Scientist: The target is a STAS domain-containing protein from Streptomyces: MLLVTHRSDRAVVIALRGEVDLESVEPLRLALDREARQGGVPVVLDLSAVGFADTAMINVLLRARPGLGDRLRLAAPSALVMRLLRVLSLDEVFTIRAGRAACLDV

The starting binder is this nanobody: QVQLQESGGGLVQPGGSLRLSCAASGFAFSDDNMYWVRQAPEKGLEWVSVIDHDGDFVYYADSVKGRFTVSRDNAKNTLYLQMNSLKPEDAAQYYCAKVDFSPNGTIRLVRGQGTQVTVSS

Where do they meet?

Colleague: On a largely helical face of the target, including T55, N59, L62, R63 and the stretch from L80 to L88, with loops alongside. The binder's CDR1 and CDR2 sit near target N59, its CDR3 lays V99, F101 and I107 on a mostly hydrophobic surface, and its framework residues L45 and W47 meet the target around S89. Numbering is sequential along each chain, without an antibody scheme. Every structure and outcome here is predicted, and none is measured.

Scientist: What do the binder substitutions D52E and R108T do to affinity for the target?

Colleague: They raise predicted affinity, and both carry forward. In CDR2, D52 only grazes target N59, while the longer E52 rests against it and forms a salt bridge with target R63. Position 108 in CDR3 skims target R83 either way. Binder Y35 gains a hydrogen bond to target N59, and binder L109 meets target V87 and L88, though some other contacts lapse. Glutamate's reach may help, but neither substitution is isolated.

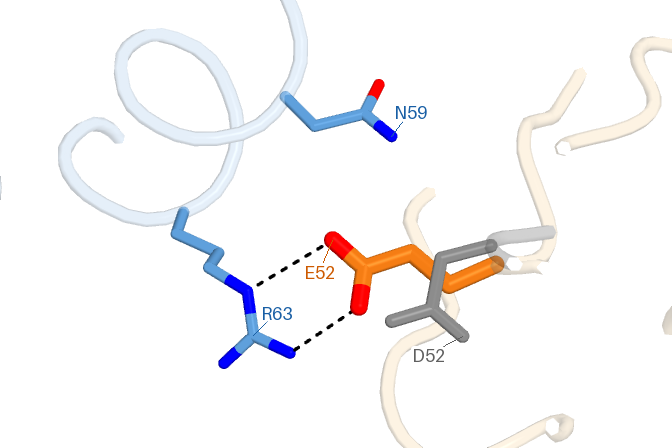
Binder D52E beside target N59 and R63, with the old side chain gray, the new one orange and target residues blue. These views use one predicted model apiece and draw its polar contacts as dashes; only those that persist from model to model count as bonds in the text.

Scientist: Does F57N leave binding affinity intact?

Colleague: No, predicted affinity actually increases, making this the best design so far. In CDR2, F57 lies against target L62 and R63, whereas the small, polar asparagine hardly reaches R63. Binder Y59 now leans on that arginine, and binder E52 loses its salt bridge to it. With contact mostly being lost, the gain has no clear explanation.

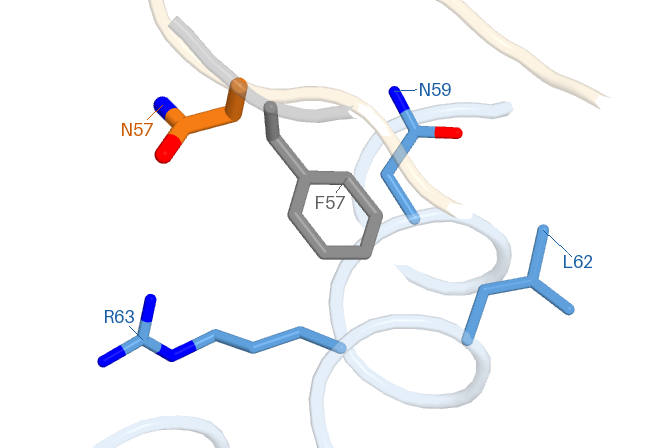
Binder F57N beside target N59, L62 and R63.

Scientist: Does N33Y with T108L compromise recognition of the target?

Colleague: Yes, modelled recognition suffers, so neither is kept. N33 in CDR1 only brushes target T55 and N59, while tyrosine presses against both and against A56. Binder position 108 stays at the margin, near target R83. A bulky ring may suit this polar spot poorly, but the leucine could also be responsible.

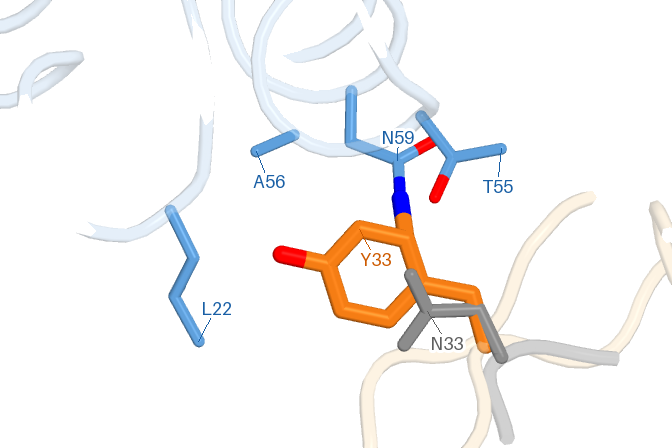
Binder N33Y beside target L22, T55, A56 and N59.

Scientist: Should I expect I107V to leave binding intact, or change it?

Colleague: Expect it to stay about the same, so I107 remains. This CDR3 residue sits against target L80, R83, L84 and V87. Valine, one carbon smaller, loses L80 but keeps the others, along with the backbone hydrogen bond to R83, which seems to be enough.

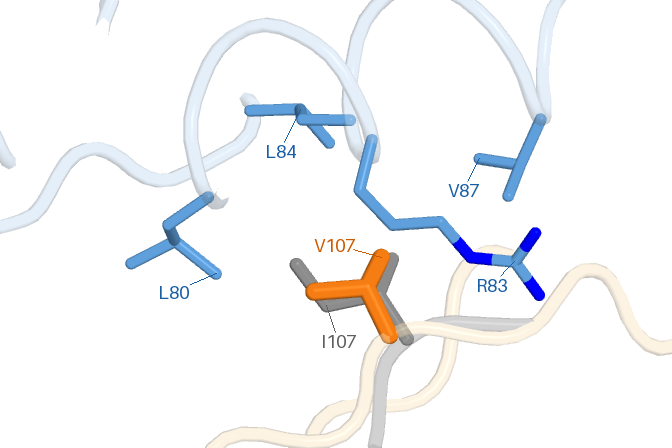
Binder I107V beside target L80, R83, L84 and V87.

Scientist: What do V99L and L109F do to affinity?

Colleague: They lower predicted affinity sharply, and both are dropped. In CDR3, V99 nestles against target T55 and L88, and L109 against target V87 and L88. The candidate cannot be placed reliably on the target, so its new contacts are unknown. Both side chains grow, which suggests crowding around target L88, though either could be the cause.

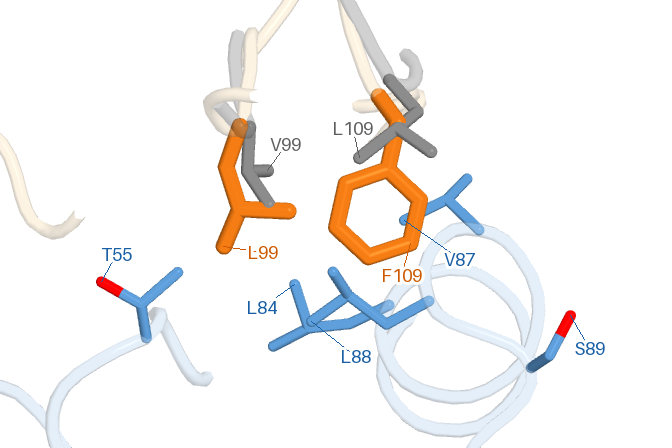
Binder V99L and L109F, laid onto the earlier design's pose, beside target T55, L84, V87, L88 and S89.

Scientist: Does L109N leave affinity intact?

Colleague: No, computed affinity drops, and leucine stays. Asparagine still touches target V87 and hydrogen bonds to its backbone, but gives up target L88. Binder Y35 also loses its hydrogen bond to target N59, while some packing appears elsewhere. I infer that this nonpolar patch is better covered by leucine than by an amide, which is costly to pull out of water.

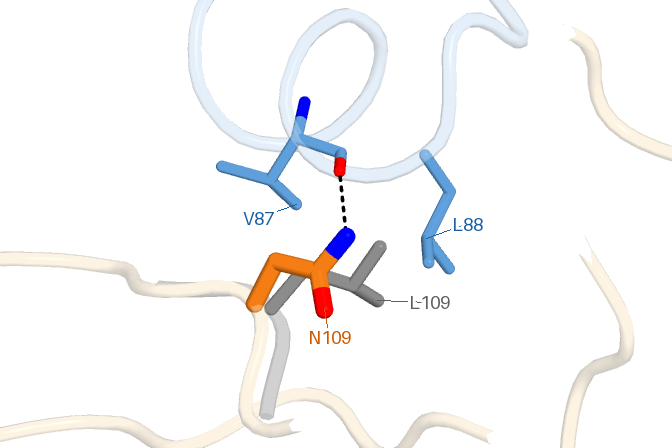
Binder L109N beside target V87 and L88.

Scientist: Does N57F with T108E compromise recognition?

Colleague: Yes, predicted recognition is poorer, so N57 and T108 stay. The restored phenylalanine again covers target L62 and R63, and binder E52 regains its salt bridge to R63. E108 pairs with target R83, which threonine only skims. These contacts look attractive and don't explain the loss. The result agrees with the earlier preference for asparagine at 57, although E108 may contribute.

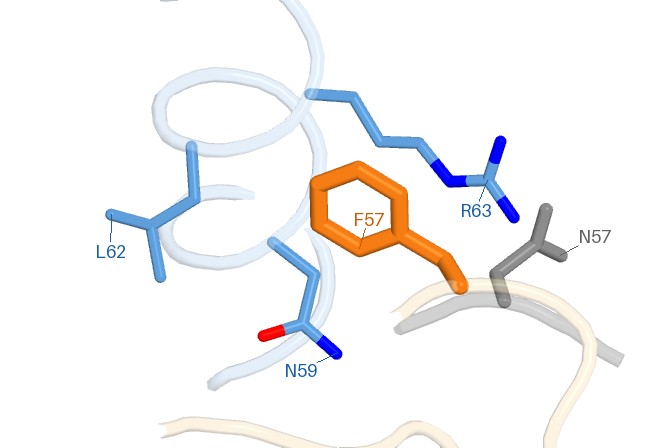
Binder N57F beside target N59, L62 and R63.

Scientist: Should I expect E52Q to leave binding intact, or change it?

Colleague: Expect a change for the worse, so glutamate is retained. Binder E52 hydrogen bonds to target N59, whereas glutamine scarcely touches it, and the bond from binder Y35 to N59 goes too. The two side chains are similar in size, so the loss may reflect weaker hydrogen bonding around N59 in this design.

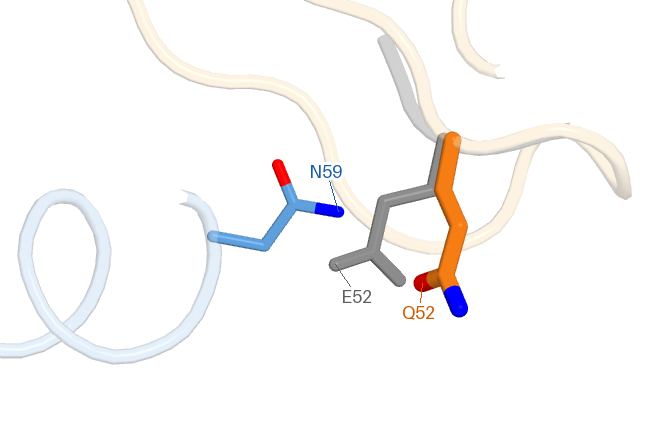
Binder E52Q beside target N59.

Scientist: What does N33D do to affinity?

Colleague: It raises predicted affinity and joins the best design so far. Asparagine makes only glancing contact with target T55 and N59, while aspartate hydrogen bonds to both. Binder Y35 also settles against T55. A carboxylate is a strong acceptor for hydroxyl and amide donors, and it probably suits this spot by offering that without added bulk.

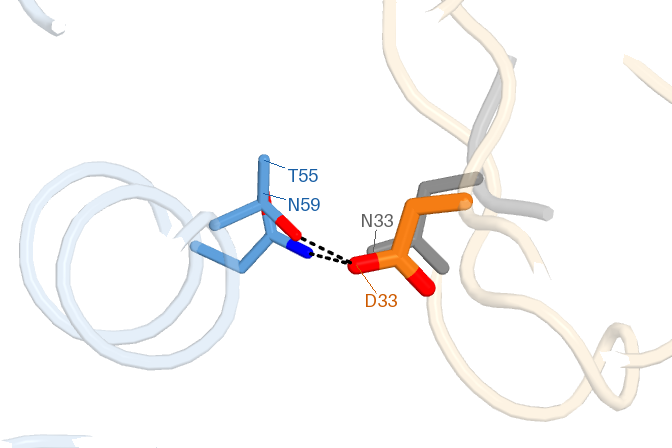
Binder N33D beside target T55 and N59.

Scientist: Does N104R leave affinity intact?

Colleague: Yes, modelled affinity is essentially unchanged, and the candidate is set aside. Neither asparagine nor arginine at this CDR3 position makes lasting contact with the target here, so the added charge appears to have no partner.

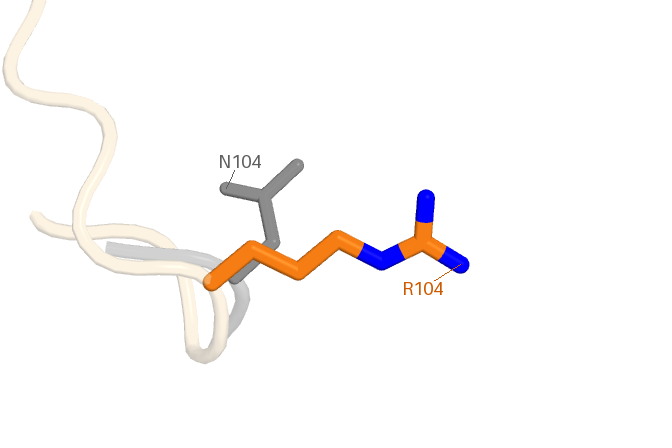
Binder N104R, with no target residue close enough to be drawn.

Scientist: Does combining N104R with I107V compromise recognition?

Colleague: No, predicted recognition is unaffected, and neither is adopted. Binder position 104 still has no stable contact. Valine at 107 lets go of target L80 and V87 but holds R83, L84 and the backbone hydrogen bond, which may be what matters most there.

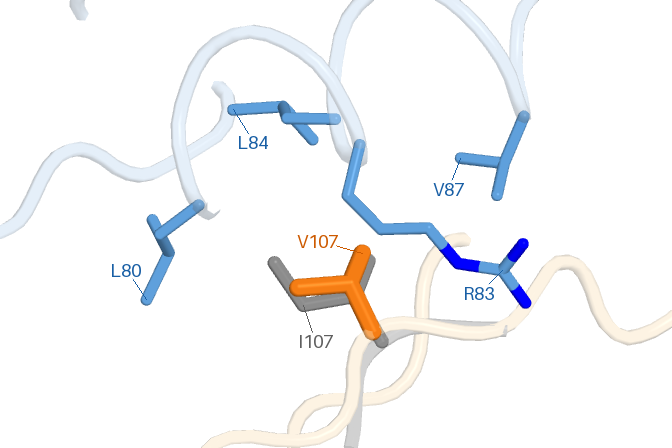
Binder I107V beside target L80, R83, L84 and V87.

Scientist: Should I expect V99M to leave binding intact, or change it?

Colleague: Expect a large change for the worse, so valine stays. Methionine keeps valine's contacts with target T55 and L88 and adds L84, but the binder shifts on the target. Packing is lost between binder Y35 and target T55, binder E52 and target N59, and binder F101 and target F52. The longer side chain probably doesn't fit without displacing its neighbours.

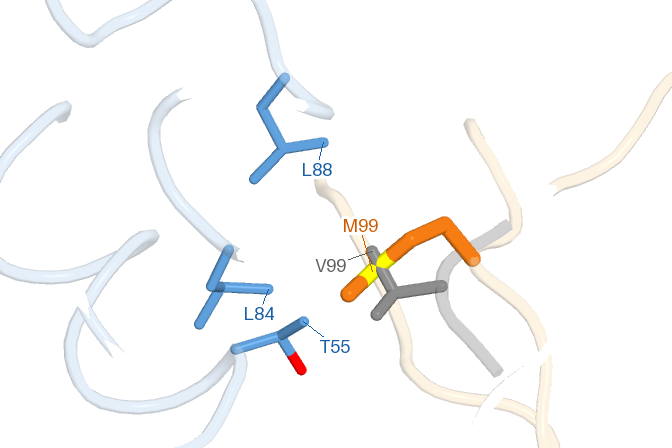
Binder V99M beside target T55, L84 and L88.

Scientist: What do N104R and T106D do to affinity?

Colleague: Nothing meaningful; computed affinity holds steady, and the best design so far stands. Neither CDR3 position engages the target consistently before or after, which is probably why the new charges matter so little.

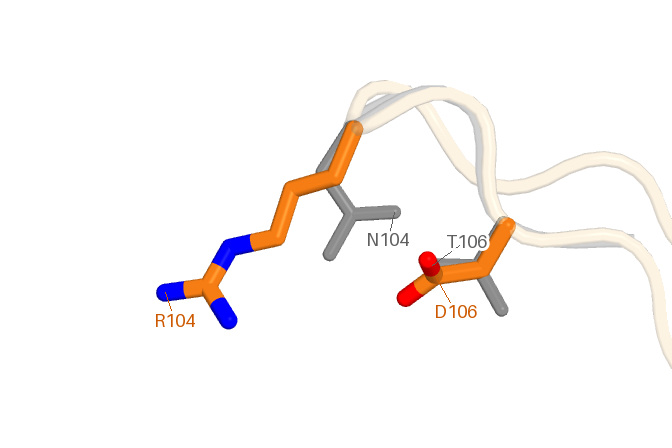
Binder T106D and N104R, with no target residue close enough to be drawn.

Scientist: Does I107V alone leave affinity intact, now that the binder has D33?

Colleague: Yes, predicted affinity is intact, and I107 is kept. Valine again gives up target L80 and V87 while preserving the packing against R83 and L84 and the backbone hydrogen bond to R83. Isoleucine's extra reach appears dispensable.

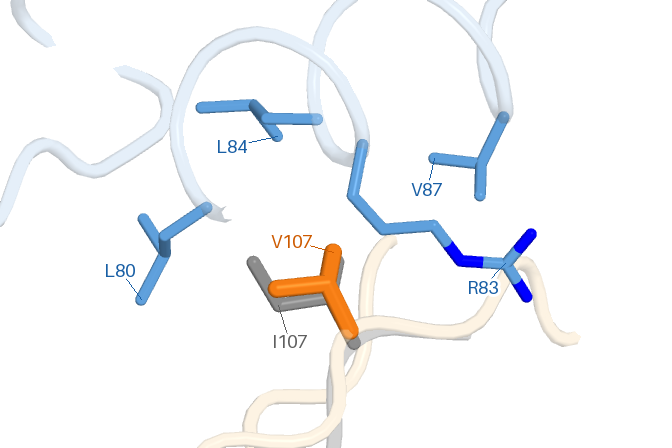
Binder I107V beside target L80, R83, L84 and V87.

Scientist: Does N104R with G105Y compromise recognition?

Colleague: No, modelled recognition improves, and both carry forward. Neither N104 nor G105 has a lasting target contact. Now R104 forms salt bridges with target E19 and D21 and lies against F52, while Y105 hydrogen bonds to target E19 and covers F52 and L80. Binder F101 also gains target T55 and L84, though binder Y35 loses its bond to target N59. Since N104R alone changes little, the tyrosine may hold the loop where arginine can reach the acidic patch. Whether tyrosine would suffice alone is unknown.

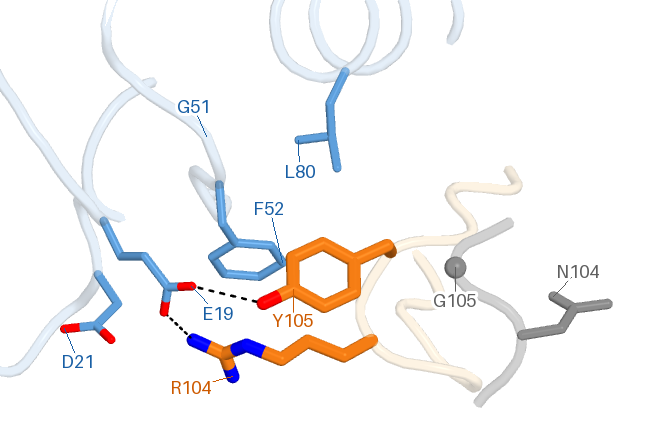
Binder G105Y and N104R beside target E19, D21, G51, F52 and L80.

Scientist: Should I expect E52S with I107V to leave binding intact, or change it?

Colleague: Expect it to stay intact, with neither adopted. Serine at 52 loses glutamate's hydrogen bond and hardly reaches target N59. Valine at 107 loses target V87, while binder V99 picks up target L84. Given the cost of E52Q, the contacts don't explain this tolerance, but glutamate's bond is apparently not essential in this setting.

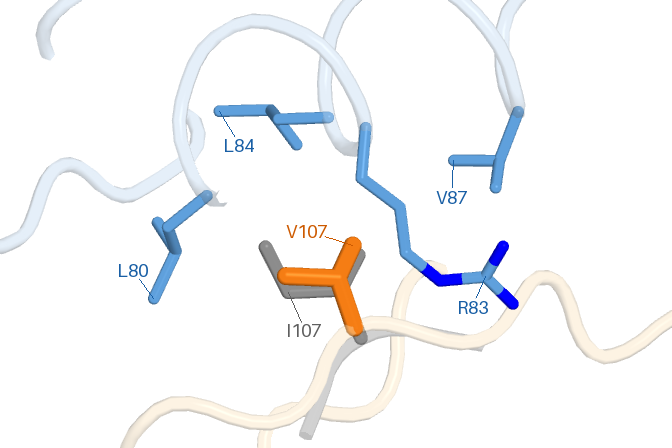
Binder I107V beside target L80, R83, L84 and V87.

Scientist: What do F101Y and R104H do to affinity?

Colleague: They lower predicted affinity greatly, and both are discarded. Binder F101 lies across target F52, D54, T55 and L84, whereas tyrosine keeps only the packing against D54 and hydrogen bonds to the backbone of T55. Histidine at 104, shorter and mostly uncharged, loses arginine's hold on target E19, D21 and F52. Either the added hydroxyl or the missing salt bridges could account for the fall.

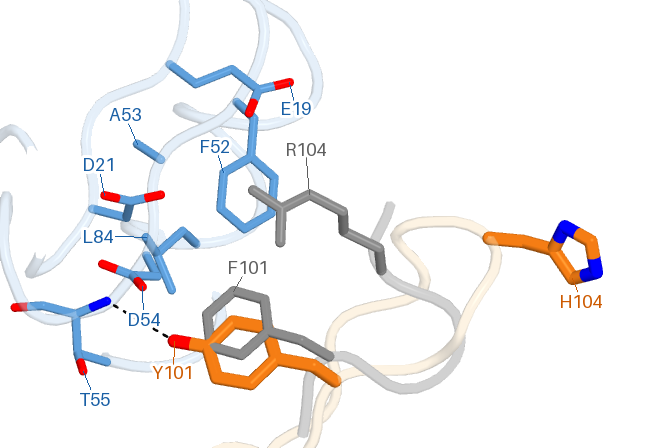
Binder F101Y and R104H beside target E19, D21, F52, D54, T55 and L84.

Scientist: Does E52R with Y105N leave affinity intact?

Colleague: No, computed affinity drops steeply, so E52 and Y105 remain. Arginine reverses the charge at 52 and loses the hydrogen bond to target N59. Asparagine at 105 loses target E19 and F52 and merely grazes L80. Binder R104, though unchanged, also lets go of target E19, D21 and F52. That fits the idea that tyrosine positions it, but E52R may share the blame.

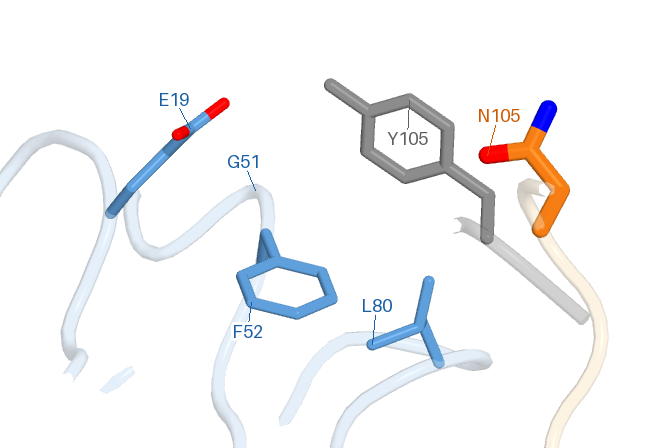
Binder Y105N beside target E19, G51, F52 and L80.

Scientist: Does V99I with R104L compromise recognition?

Colleague: Yes, predicted recognition is badly compromised, and neither is kept. Isoleucine at 99 adds target L84 and V87 to valine's contacts. Leucine at 104 cannot form arginine's salt bridges and disengages, and binder Y105 loses target E19 and L80. Positions 104 and 105 seem to support each other, although extra bulk at 99 may also hurt.

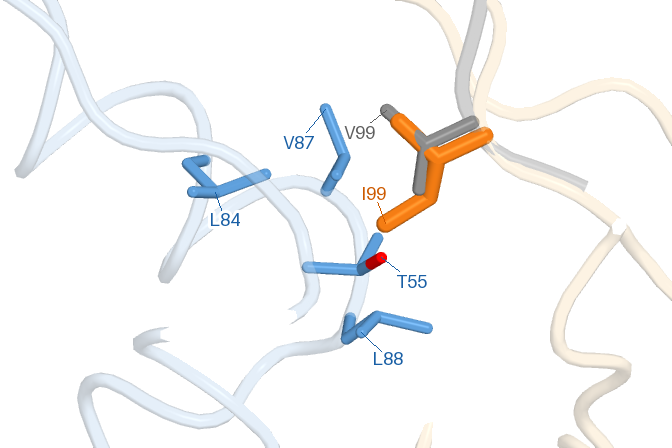
Binder V99I beside target T55, L84, V87 and L88.

Scientist: Which design is best overall?

Colleague: The one carrying N33D, D52E, F57N, N104R, G105Y and R108T, which has a confidently modelled interface and is predicted to bind far better than the start: QVQLQESGGGLVQPGGSLRLSCAASGFAFSDDDMYWVRQAPEKGLEWVSVIEHDGDNVYYADSVKGRFTVSRDNAKNTLYLQMNSLKPEDAAQYYCAKVDFSPRYTITLVRGQGTQVTVSS

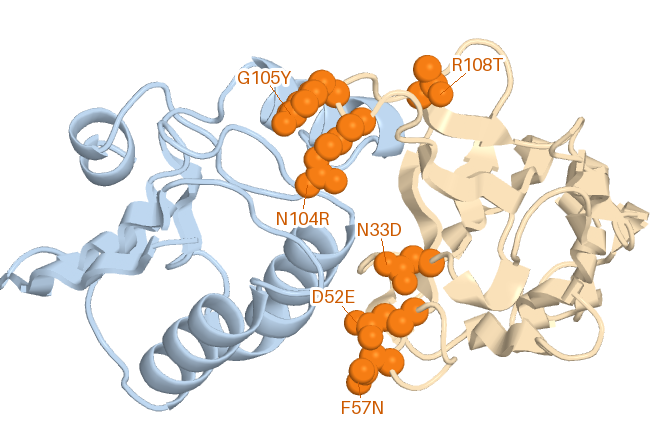
The whole final complex, with the target pale blue, the binder pale orange and side chains that differ from the start as orange spheres.

Scientist: So what does this target want from a binder?

Colleague: The predictions favor a closely fitted hydrophobic centre in CDR3: a small valine at 99 against target T55 and L88, phenylalanine at 101 by target F52 and L84, isoleucine or valine at 107 by target R83 and L84, and leucine at 109 by target V87. Binder Y35, W47 and Y59 extend the packing, binder L45 bonds through its backbone to target S89, and binder D62 pairs with target R65, though no candidate varies these.

Around that centre, they favor aspartate at binder 33 for target T55 and N59, and arginine at 104 together with tyrosine at 105 for target E19, D21 and F52. At binder 52, glutamate does better than glutamine, though serine appears tolerable, and at 57 asparagine does better than phenylalanine. They argue against enlarging V99, putting a polar amide at 109, or breaking up the R104 and Y105 pair. Extra contacts alone are a poor guide, since several candidates gain them and are still predicted to bind less well.